Side-chain substitutions in a minibinder against a flavodoxin-like domain

The target was a flavodoxin-like domain-containing protein, modelled with this sequence: MKKVSTLIAYFSHSGNTRVVADKIHKIAGGEIFEIVPVNQYPHEYNAVVEQARKELDQDYRPALKTKAENIYSYDLVFIGYPNWWGTIPRPVAAFLPEYDLAGKTIAPFCTHEGSGLGRSVEEIKSICSKSTVMNGLAIRGGNVKNSQEEINTWLLEVGFKD

The starting minibinder had 85 residues: MSFENLKSKSDVEKALLEIAKIALKSDDAEEVKKILIAFRRALKKKLPEIYSEGQLKKFIEKLLTLDDIEELKRSFKAFVFGEPN

Co-folded model of the target and the binder:
């Protein structure tokens, strides 16, 4: 197995993305890091749907409570998120530009309820224009607990073996 | 709305997101269903294997059975927002 310095960074609202991040971490190793906005999203479904839509329309970048340390030392950065309105949630859009990711490999993964990756990988490529952005993984939220085989297959593409 | 440039699964996903945005601002189920019918027609013509693959056909056909704009909105919302309801 190729050994690379690895960060697994993710934003999770309902916990589905966190489950996938944990499964990746158990295989890939490295450091796991949760992206946490200062202001939490509402738990009520329609409220978070609407707040996310407004933030996307305004290209709002929420303040983040957590800060990744030593980002320059990682060769590979997994970026995990739920697909919100076809792309990355605004906390992820706030996170990525805060760091110099030039020359790093970025491996996106998302959880979704039917729309897959949407345009999320395109947005990540746009923000991280000097990085190598891998093909993304999309896991339906209802399948996260049974996703290990799909994750393992994707990790082979990224360069990991079990 | 034009579906002339449907060439890939990515194009299909982008088009469906745009339809969802229109639906969520609409009060008219028939206008949304007219857009869906045109989209389905283009899919069947240009990308029949993508239309038949997976859950896409089932989702589109389900939406076309709905007459209530609020039910259409709920279905689109659940599709575009990656959180459990």
């Amino acid at each position: 197995m190729k050994k690379v310095s690895t960060l697994i960074a993710y934003f999770s609202h309902s916990g589905n993305t966190r489950v996938v991040a944990d499964k990746i971490h158990k295989i890939a190793g490295g450091e796991i890091f949760e992206i946490v906005p200062v202001n939490q999203y509402p738990h009520e479904y329609n409220a978070v749907v609407e707040q996310a839509r407004k933030e996307l329309d305004q290209d709002y970048r929420p303040a983040l409570k957590t800060k990744a340390e030593n980002i320059y030392s990682y060769d590979l950065v997994f970026i995990g998120y739920p697909n919100w309105w076809g792309t990355i949630p605004r906390p992820v859009a706030a996170f990525l530009p805060e760091y110099d990711l030039a020359g790093k490999t970025i491996a996106p993964f998302c959880t979704h309820e039917g729309s897959g990756l949407g345009r999320s990988v395109e947005e990540i490529k746009s923000i991280c224009s000097k990085s190598t952005v891998m093909n993304g993984l999309a896991i339906r939220g209802g399948n996260v607990k049974n996703s290990q085989e799909e994750i393992n297959t994707w990790l082979l593409e990224v360069g990991f073996k079990d | 709305m034009s579906f002339e440039n449907l060439k890939s699964k990515s194009d299909v996903e982008k088009a469906l997101l745009e339809i969802a945005k229109i639906a969520l601002k609409s009060d008219d189920a028939e206008e949304v269903k007219k857009i869906l019918i045109a989209f389905r027609r283009a899919l069947k013509k240009k990308l029949p294997e993508i239309y038949s693959e997976g859950q896409l056909k089932k989702f589109i056909e389900k939406l076309l059975t709905l007459d209530d704009i609020e039910e259409l909105k709920r279905s689109f919302k659940a599709f575009v927002f990656g959180e459990p309801n």

The site centred on the target's loop residues Trp84 and Trp85. Around them lay a helical face bearing Tyr45, Val48 and Val49, and loops carrying Ser14, Gly114 and Ser115. The binder met this surface with its first helix, fifth helix and C-terminal tail. All structures and binding outcomes here were predicted by computer, and none was measured. Each mutant was made from, and compared with, the best design so far, called the template.

The first mutant put glutamate in place of Gln55, a binder loop residue with no consistent target contact. Predicted affinity rose sharply. Glu55 lay against the target's Gly114 and formed a salt bridge with its Arg140, so the added charge probably turned an idle loop into an anchor. This became the template.

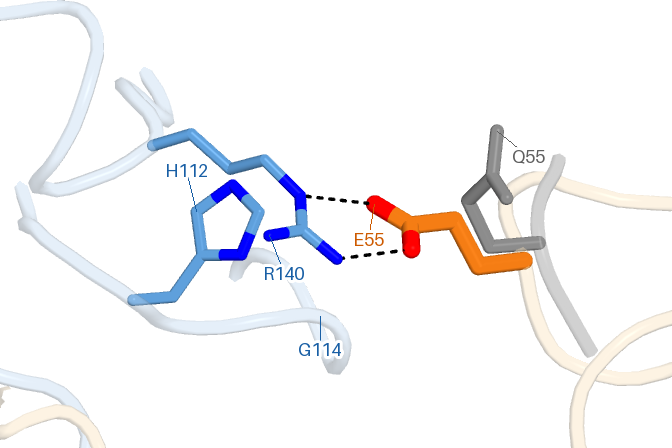
Glutamate (orange) in place of Gln55 (gray, overlaid on the new pose), with target His112, Gly114 and Arg140 in blue. Each close-up shows one of several predicted models, with close polar atoms joined by dashes; some don't hold up in repeat predictions, and the text doesn't count them.

Next came aspartate in place of Glu55, shortening the side chain that reached the target's Arg140. Predicted binding was weaker. The salt bridge survived, but packing against target Gly114 and Arg140 did not, suggesting that reach mattered as well as charge. Glutamate stayed.

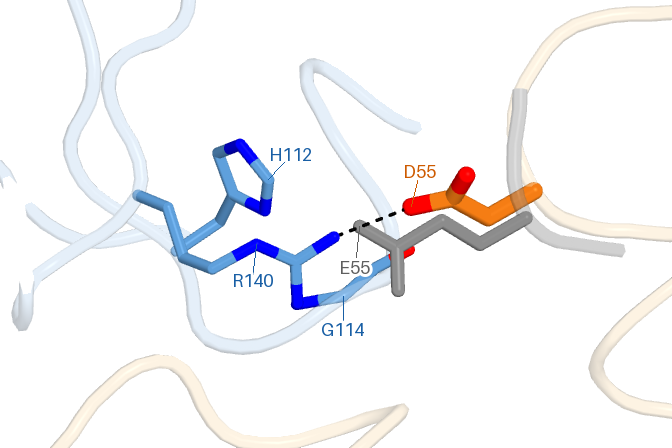
Aspartate in place of Glu55, near target Gly114 and Arg140.

Leucine was then tried in place of Val80, which rested against the target's Trp85 and shared a backbone hydrogen bond with it. The modelled interface deteriorated, and valine remained. Leucine preserved both contacts, but the binder's Gly82 and Glu83 lost hydrogen bonds to the backbones of target Asn83 and Ser14. In this template, the extra bulk may have displaced the tail.

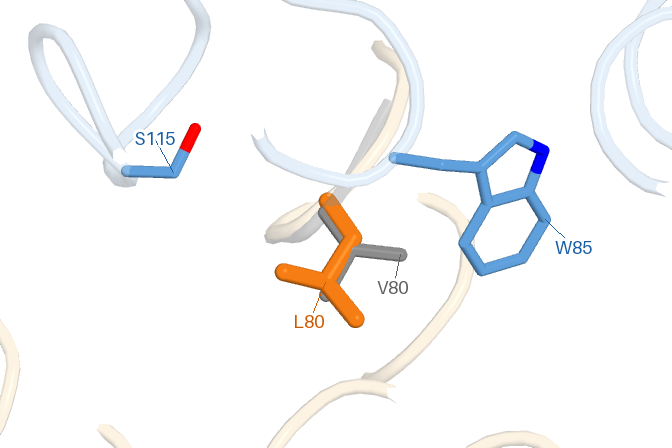
Leucine in place of Val80, near target Trp85 and Ser115.

On the first helix, phenylalanine went in place of Glu13, which touched the target's Gly118. The modelled interaction got stronger. Phe13 spread across target Ser115, Gly118 and Arg119, plausibly because a flat ring can settle over glycine and along an arginine's hydrocarbon stem. It joined Glu55 in the template.

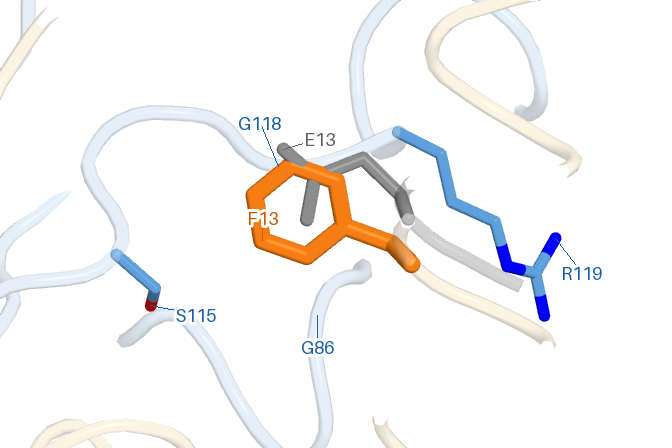
Phenylalanine in place of Glu13, near target Ser115, Gly118 and Arg119.

A double mutant put arginine in place of both Lys21 and Lys77. The former touched the target's Arg53 and paired with Asp57, while the latter met target Tyr45, Asn46 and Val49. Predicted affinity fell steeply, and both lysines stayed. Arg21 held the salt bridge, but Arg77 lost the hydrogen bond to Asn46 and the packing on Val49. With charge unchanged, shape was the likely problem, though neither substitution could be singled out.

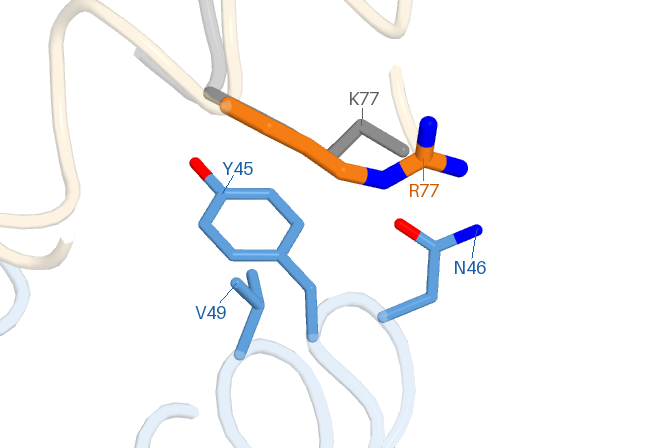
Arginine in place of Lys77, near target Tyr45, Asn46 and Val49.

Leucine in place of Val80, beside the target's Trp85, was next combined with lysine in place of Pro84, which touched target Ser14. This mutant was predicted to bind more tightly and became the template. Leu80 added a backbone hydrogen bond to target Gly86, and Lys84 lay against target Glu113. Removing a rigid proline may have helped the tail accommodate leucine, but Phe13 had also arrived since the earlier leucine mutant, so the cause remained uncertain.

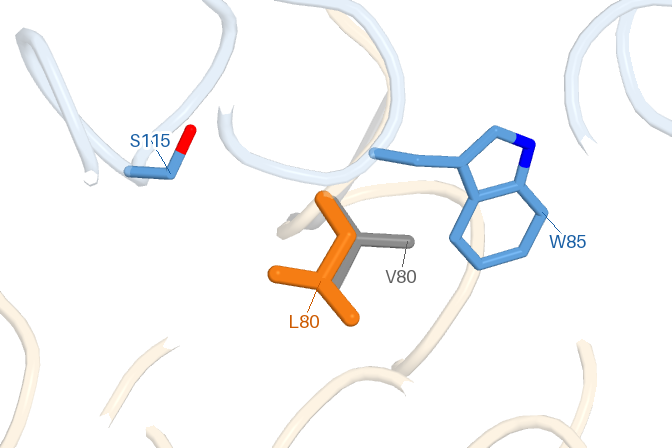
Leucine in place of Val80 in the double mutant, near target Trp85 and Ser115.

Lysine in place of Leu80 altered a residue that packed against the target's Trp85 and bonded to the backbone there and at Gly86. Predicted binding was much weaker. Lys80 still met Trp85 but lost the Gly86 bond, and the binder's Phe13 came away from target Gly118 and Arg119. A charge was probably costly in this nonpolar spot. Leucine was retained.

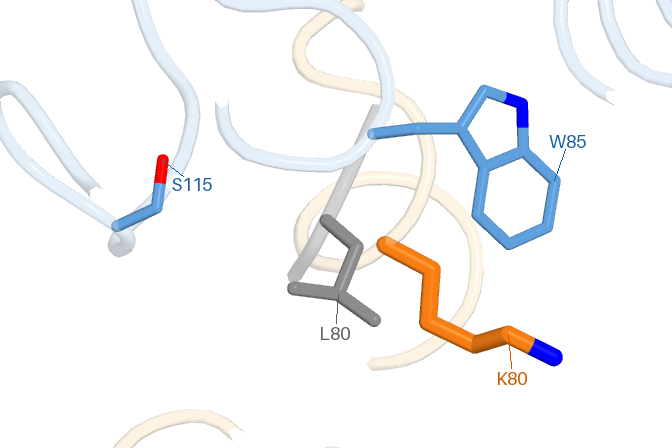
Lysine in place of Leu80, near target Trp85 and Ser115.

Another mutant had methionine in place of Phe81 and arginine in place of Lys84. Phe81 nestled among the target's Val48, Val49, Ala52, Trp84 and Trp85, while Lys84 touched its Glu113. Predicted affinity was about the same, so the template stood. Methionine reached the same hydrophobic partners, and arginine made a salt bridge with Glu113. Both may have been tolerated, or their effects may have cancelled.

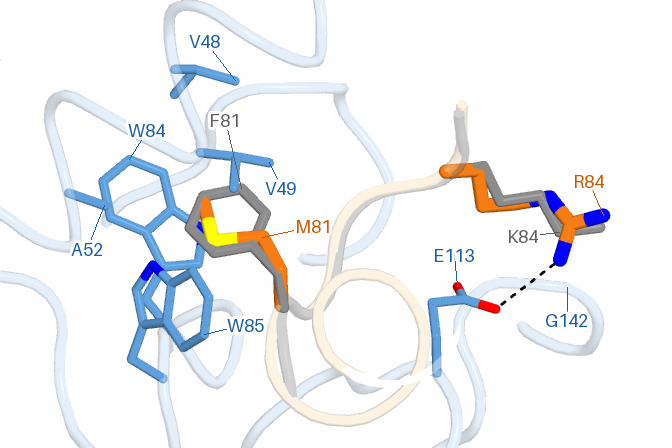
Methionine in place of Phe81 and arginine in place of Lys84, near target Val49, Trp84, Trp85 and Glu113.

Tyrosine in place of Lys84 removed the positive charge beside the target's Glu113. The modelled interface held steady, and the template was kept. Tyr84 only grazed target Tyr45 and Glu113, which suggested that lysine's charge and contact contributed little.

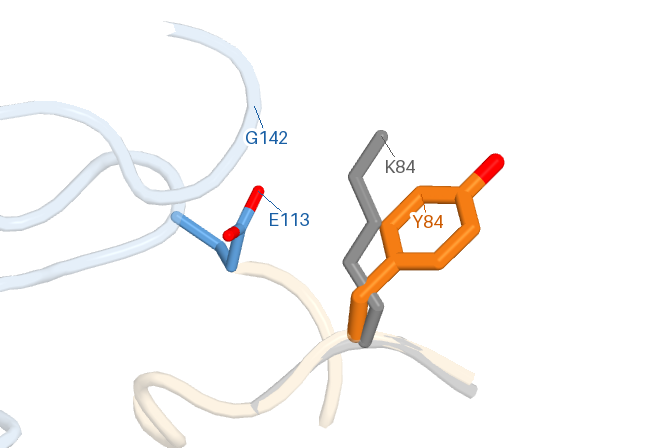
Tyrosine in place of Lys84, near target Glu113 and Gly142.

Threonine in place of Glu55, the partner of target Arg140, came together with leucine in place of Phe79, which covered target Gly114 and Ser115 and hydrogen-bonded to the latter. The modelled interaction got weaker, and neither was adopted. Thr55 traded the salt bridge for a hydrogen bond to the Gly114 backbone, while Leu79 no longer packed against Ser115. Either loss could have mattered.

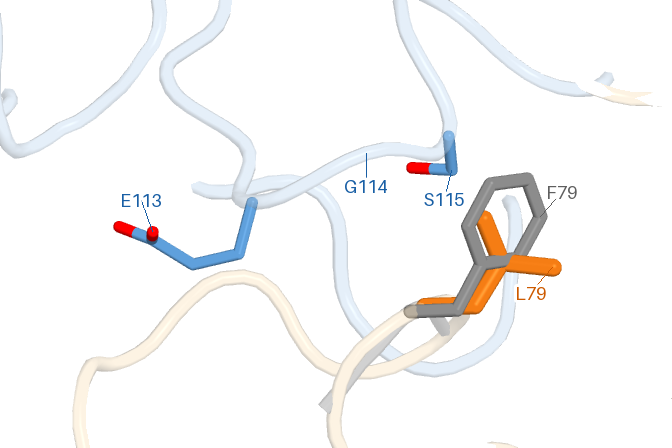
Leucine in place of Phe79 in the Thr55 mutant, near target Gly114 and Ser115.

Leucine in place of Phe79 was then tested alone over the same target loop. Predicted affinity fell, so phenylalanine stayed. Leu79 touched both Gly114 and Ser115 of the target, but the hydrogen bond between its backbone and that of Ser115 disappeared. A broad ring probably fitted this stretch of small residues better than a branched side chain did.

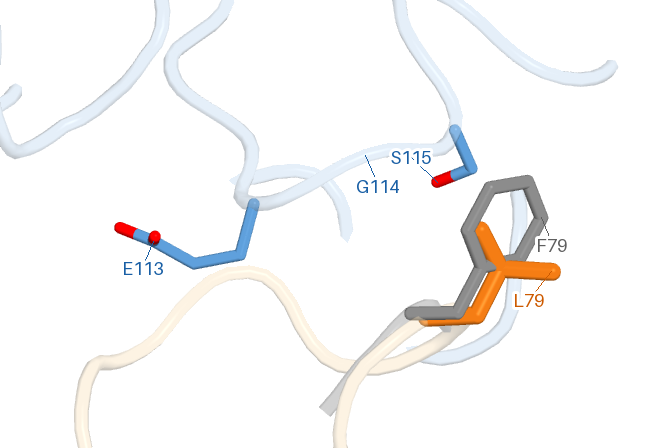
Leucine in place of Phe79, near target Glu113, Gly114 and Ser115.

Isoleucine in place of Phe79 offered the target's Gly114 and Ser115 a different hydrophobic shape. The mutant was predicted to bind more weakly and was set aside. Ile79 kept the bond between the backbones but lost packing on Ser115, so neither that bond nor hydrophobicity seemed enough to replace the ring.

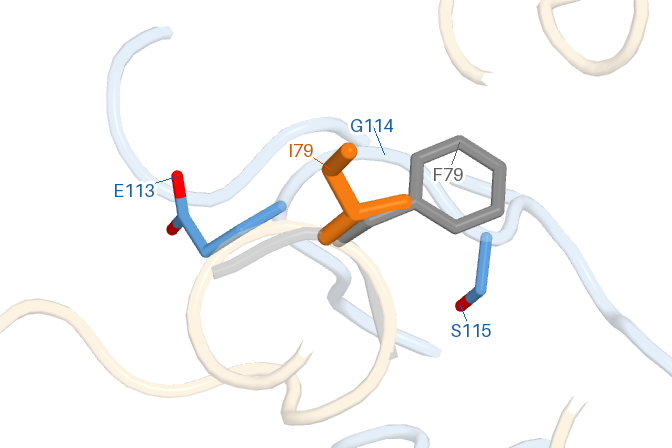
Isoleucine in place of Phe79, near target Gly114 and Ser115.

At the binder's tip, proline went in place of Asn85, which leaned on the target's Tyr45. Predicted binding was essentially unchanged, and asparagine remained. Proline made the same contact, suggesting that the side-chain amide was dispensable.

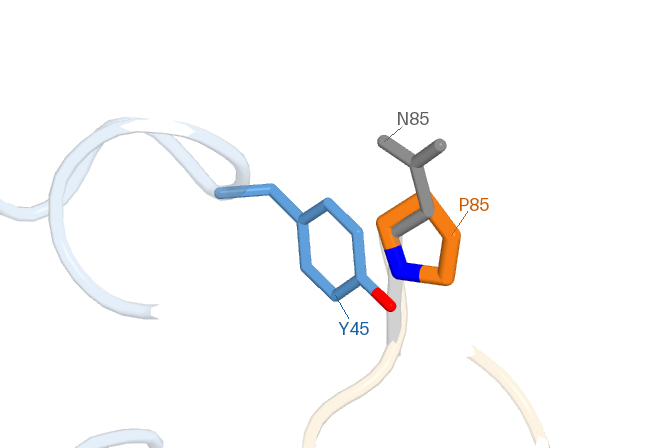
Proline in place of Asn85, beside target Tyr45.

Serine was placed at two positions, in place of Glu55, which paired with target Arg140, and in place of Phe79, which covered target Gly114 and Ser115. The modelled interface deteriorated. Ser55 had no lasting contact, and Ser79 retained only a backbone hydrogen bond to Ser115. Serine was probably too small for either role, although the two effects could not be separated. The template stood.

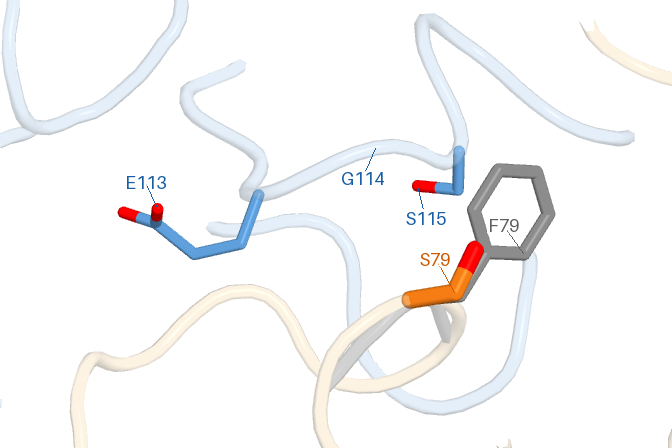
Serine in place of Phe79, near target Gly114 and Ser115.

Aspartate in place of Glu83 shortened a tail residue that touched the target's His13 and hydrogen-bonded to its Ser14 and Trp84. Predicted affinity stayed level, and glutamate was kept. Asp83 maintained both bonds and the His13 contact, so either acid apparently had enough reach here.

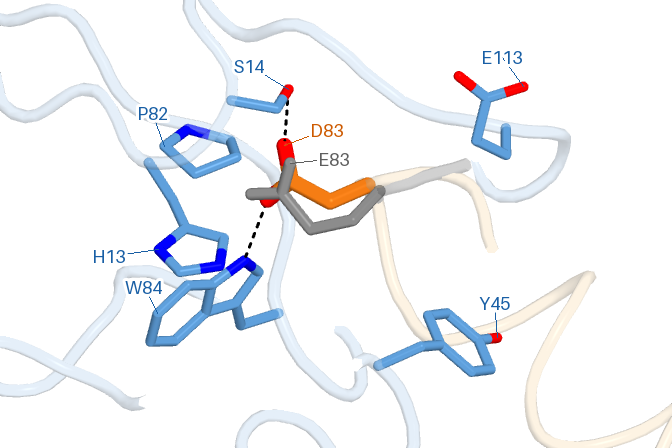
Aspartate in place of Glu83, near target His13, Ser14 and Trp84.

Arginine in place of Ala78, which only brushed target Tyr45 and Glu113, was paired with leucine in place of Phe79, over target Gly114 and Ser115. Predicted binding was weaker, and neither was carried forward. Arg78 found no firmer contact, and Leu79 touched only Gly114. Given its effect alone, leucine was the likelier cause.

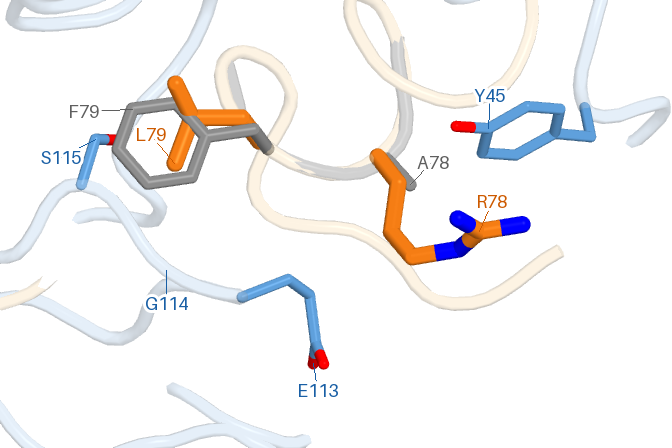
Arginine in place of Ala78 and leucine in place of Phe79, near target Tyr45, Glu113, Gly114 and Ser115.

Glutamate in place of Lys21 reversed the charge beside target Arg53 and Asp57, while phenylalanine in place of Leu80 added bulk at target Trp85 and Gly86. The modelled interaction got far weaker, leaving the template unchanged. Glu21 paired with Arg53 instead of Asp57, Phe80 lost the Gly86 bond, and the binder's Ser10 and Phe13 left target Arg119. Either substitution may have shifted the first helix.

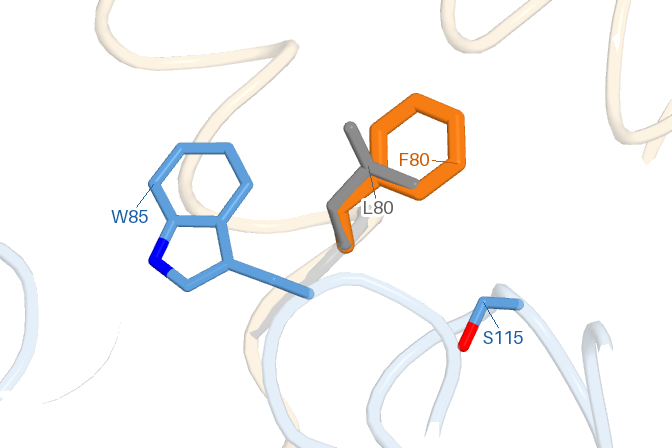
Phenylalanine in place of Leu80, near target Trp85 and Ser115.

Leucine in place of Phe13 changed the residue spanning the target's Ser115, Gly118 and Arg119. Predicted affinity fell sharply, and phenylalanine stayed. Leu13 touched only target Gly86 and Gly118, and the binder's Ser10, Leu17 and Lys21 also lost packing. The ring may have helped to seat the whole helix.

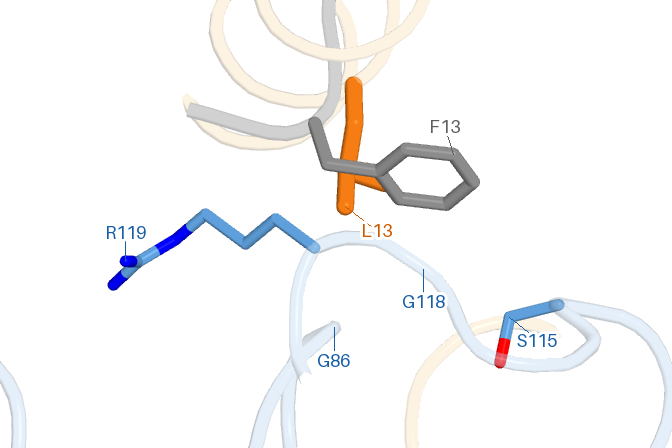
Leucine in place of Phe13, near target Gly86, Ser115, Gly118 and Arg119.

The best design overall was the template carrying Phe13, Glu55, Leu80 and Lys84. Its interface was modelled with confidence, and it was predicted to bind far more tightly than the start. Its sequence was: MSFENLKSKSDVFKALLEIAKIALKSDDAEEVKKILIAFRRALKKKLPEIYSEGELKKFIEKLLTLDDIEELKRSFKAFLFGEKN

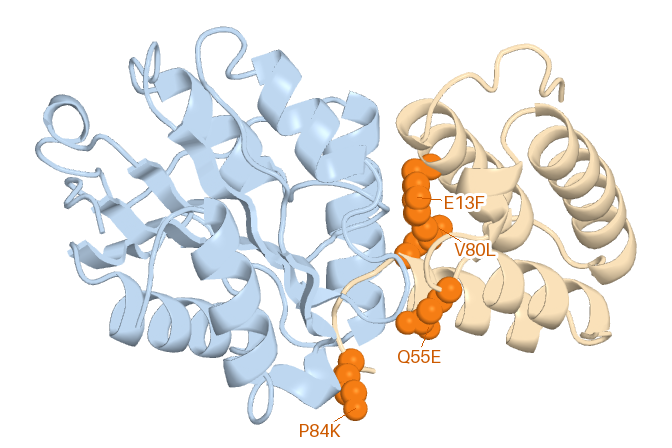
The final complex, with the target pale blue, the binder pale orange and the substituted side chains as orange spheres.

The predictions favored aromatic rings at binder positions 13 and 79, lying over the target's Gly118 and Gly114 respectively, and an acid at position 55 to pair with target Arg140, preferably glutamate. At position 80 they favored a medium-sized aliphatic side chain against target Trp85, with leucine coming out ahead only alongside Phe13 and Lys84. The best design also kept Lys21 paired with target Asp57, Lys77 bonded to target Asn46 and a hydrophobic residue at position 81 among the target's valines and tryptophans, though none of these was varied alone.

The tail was more forgiving, accepting either acid at position 83, lysine or tyrosine at 84, and asparagine or proline at 85. The predictions argued against replacing either ring at 13 or 79 with a smaller side chain, putting lysine at 80, exchanging Lys21 and Lys77 together for arginine, or combining an acid at 21 with a ring at 80.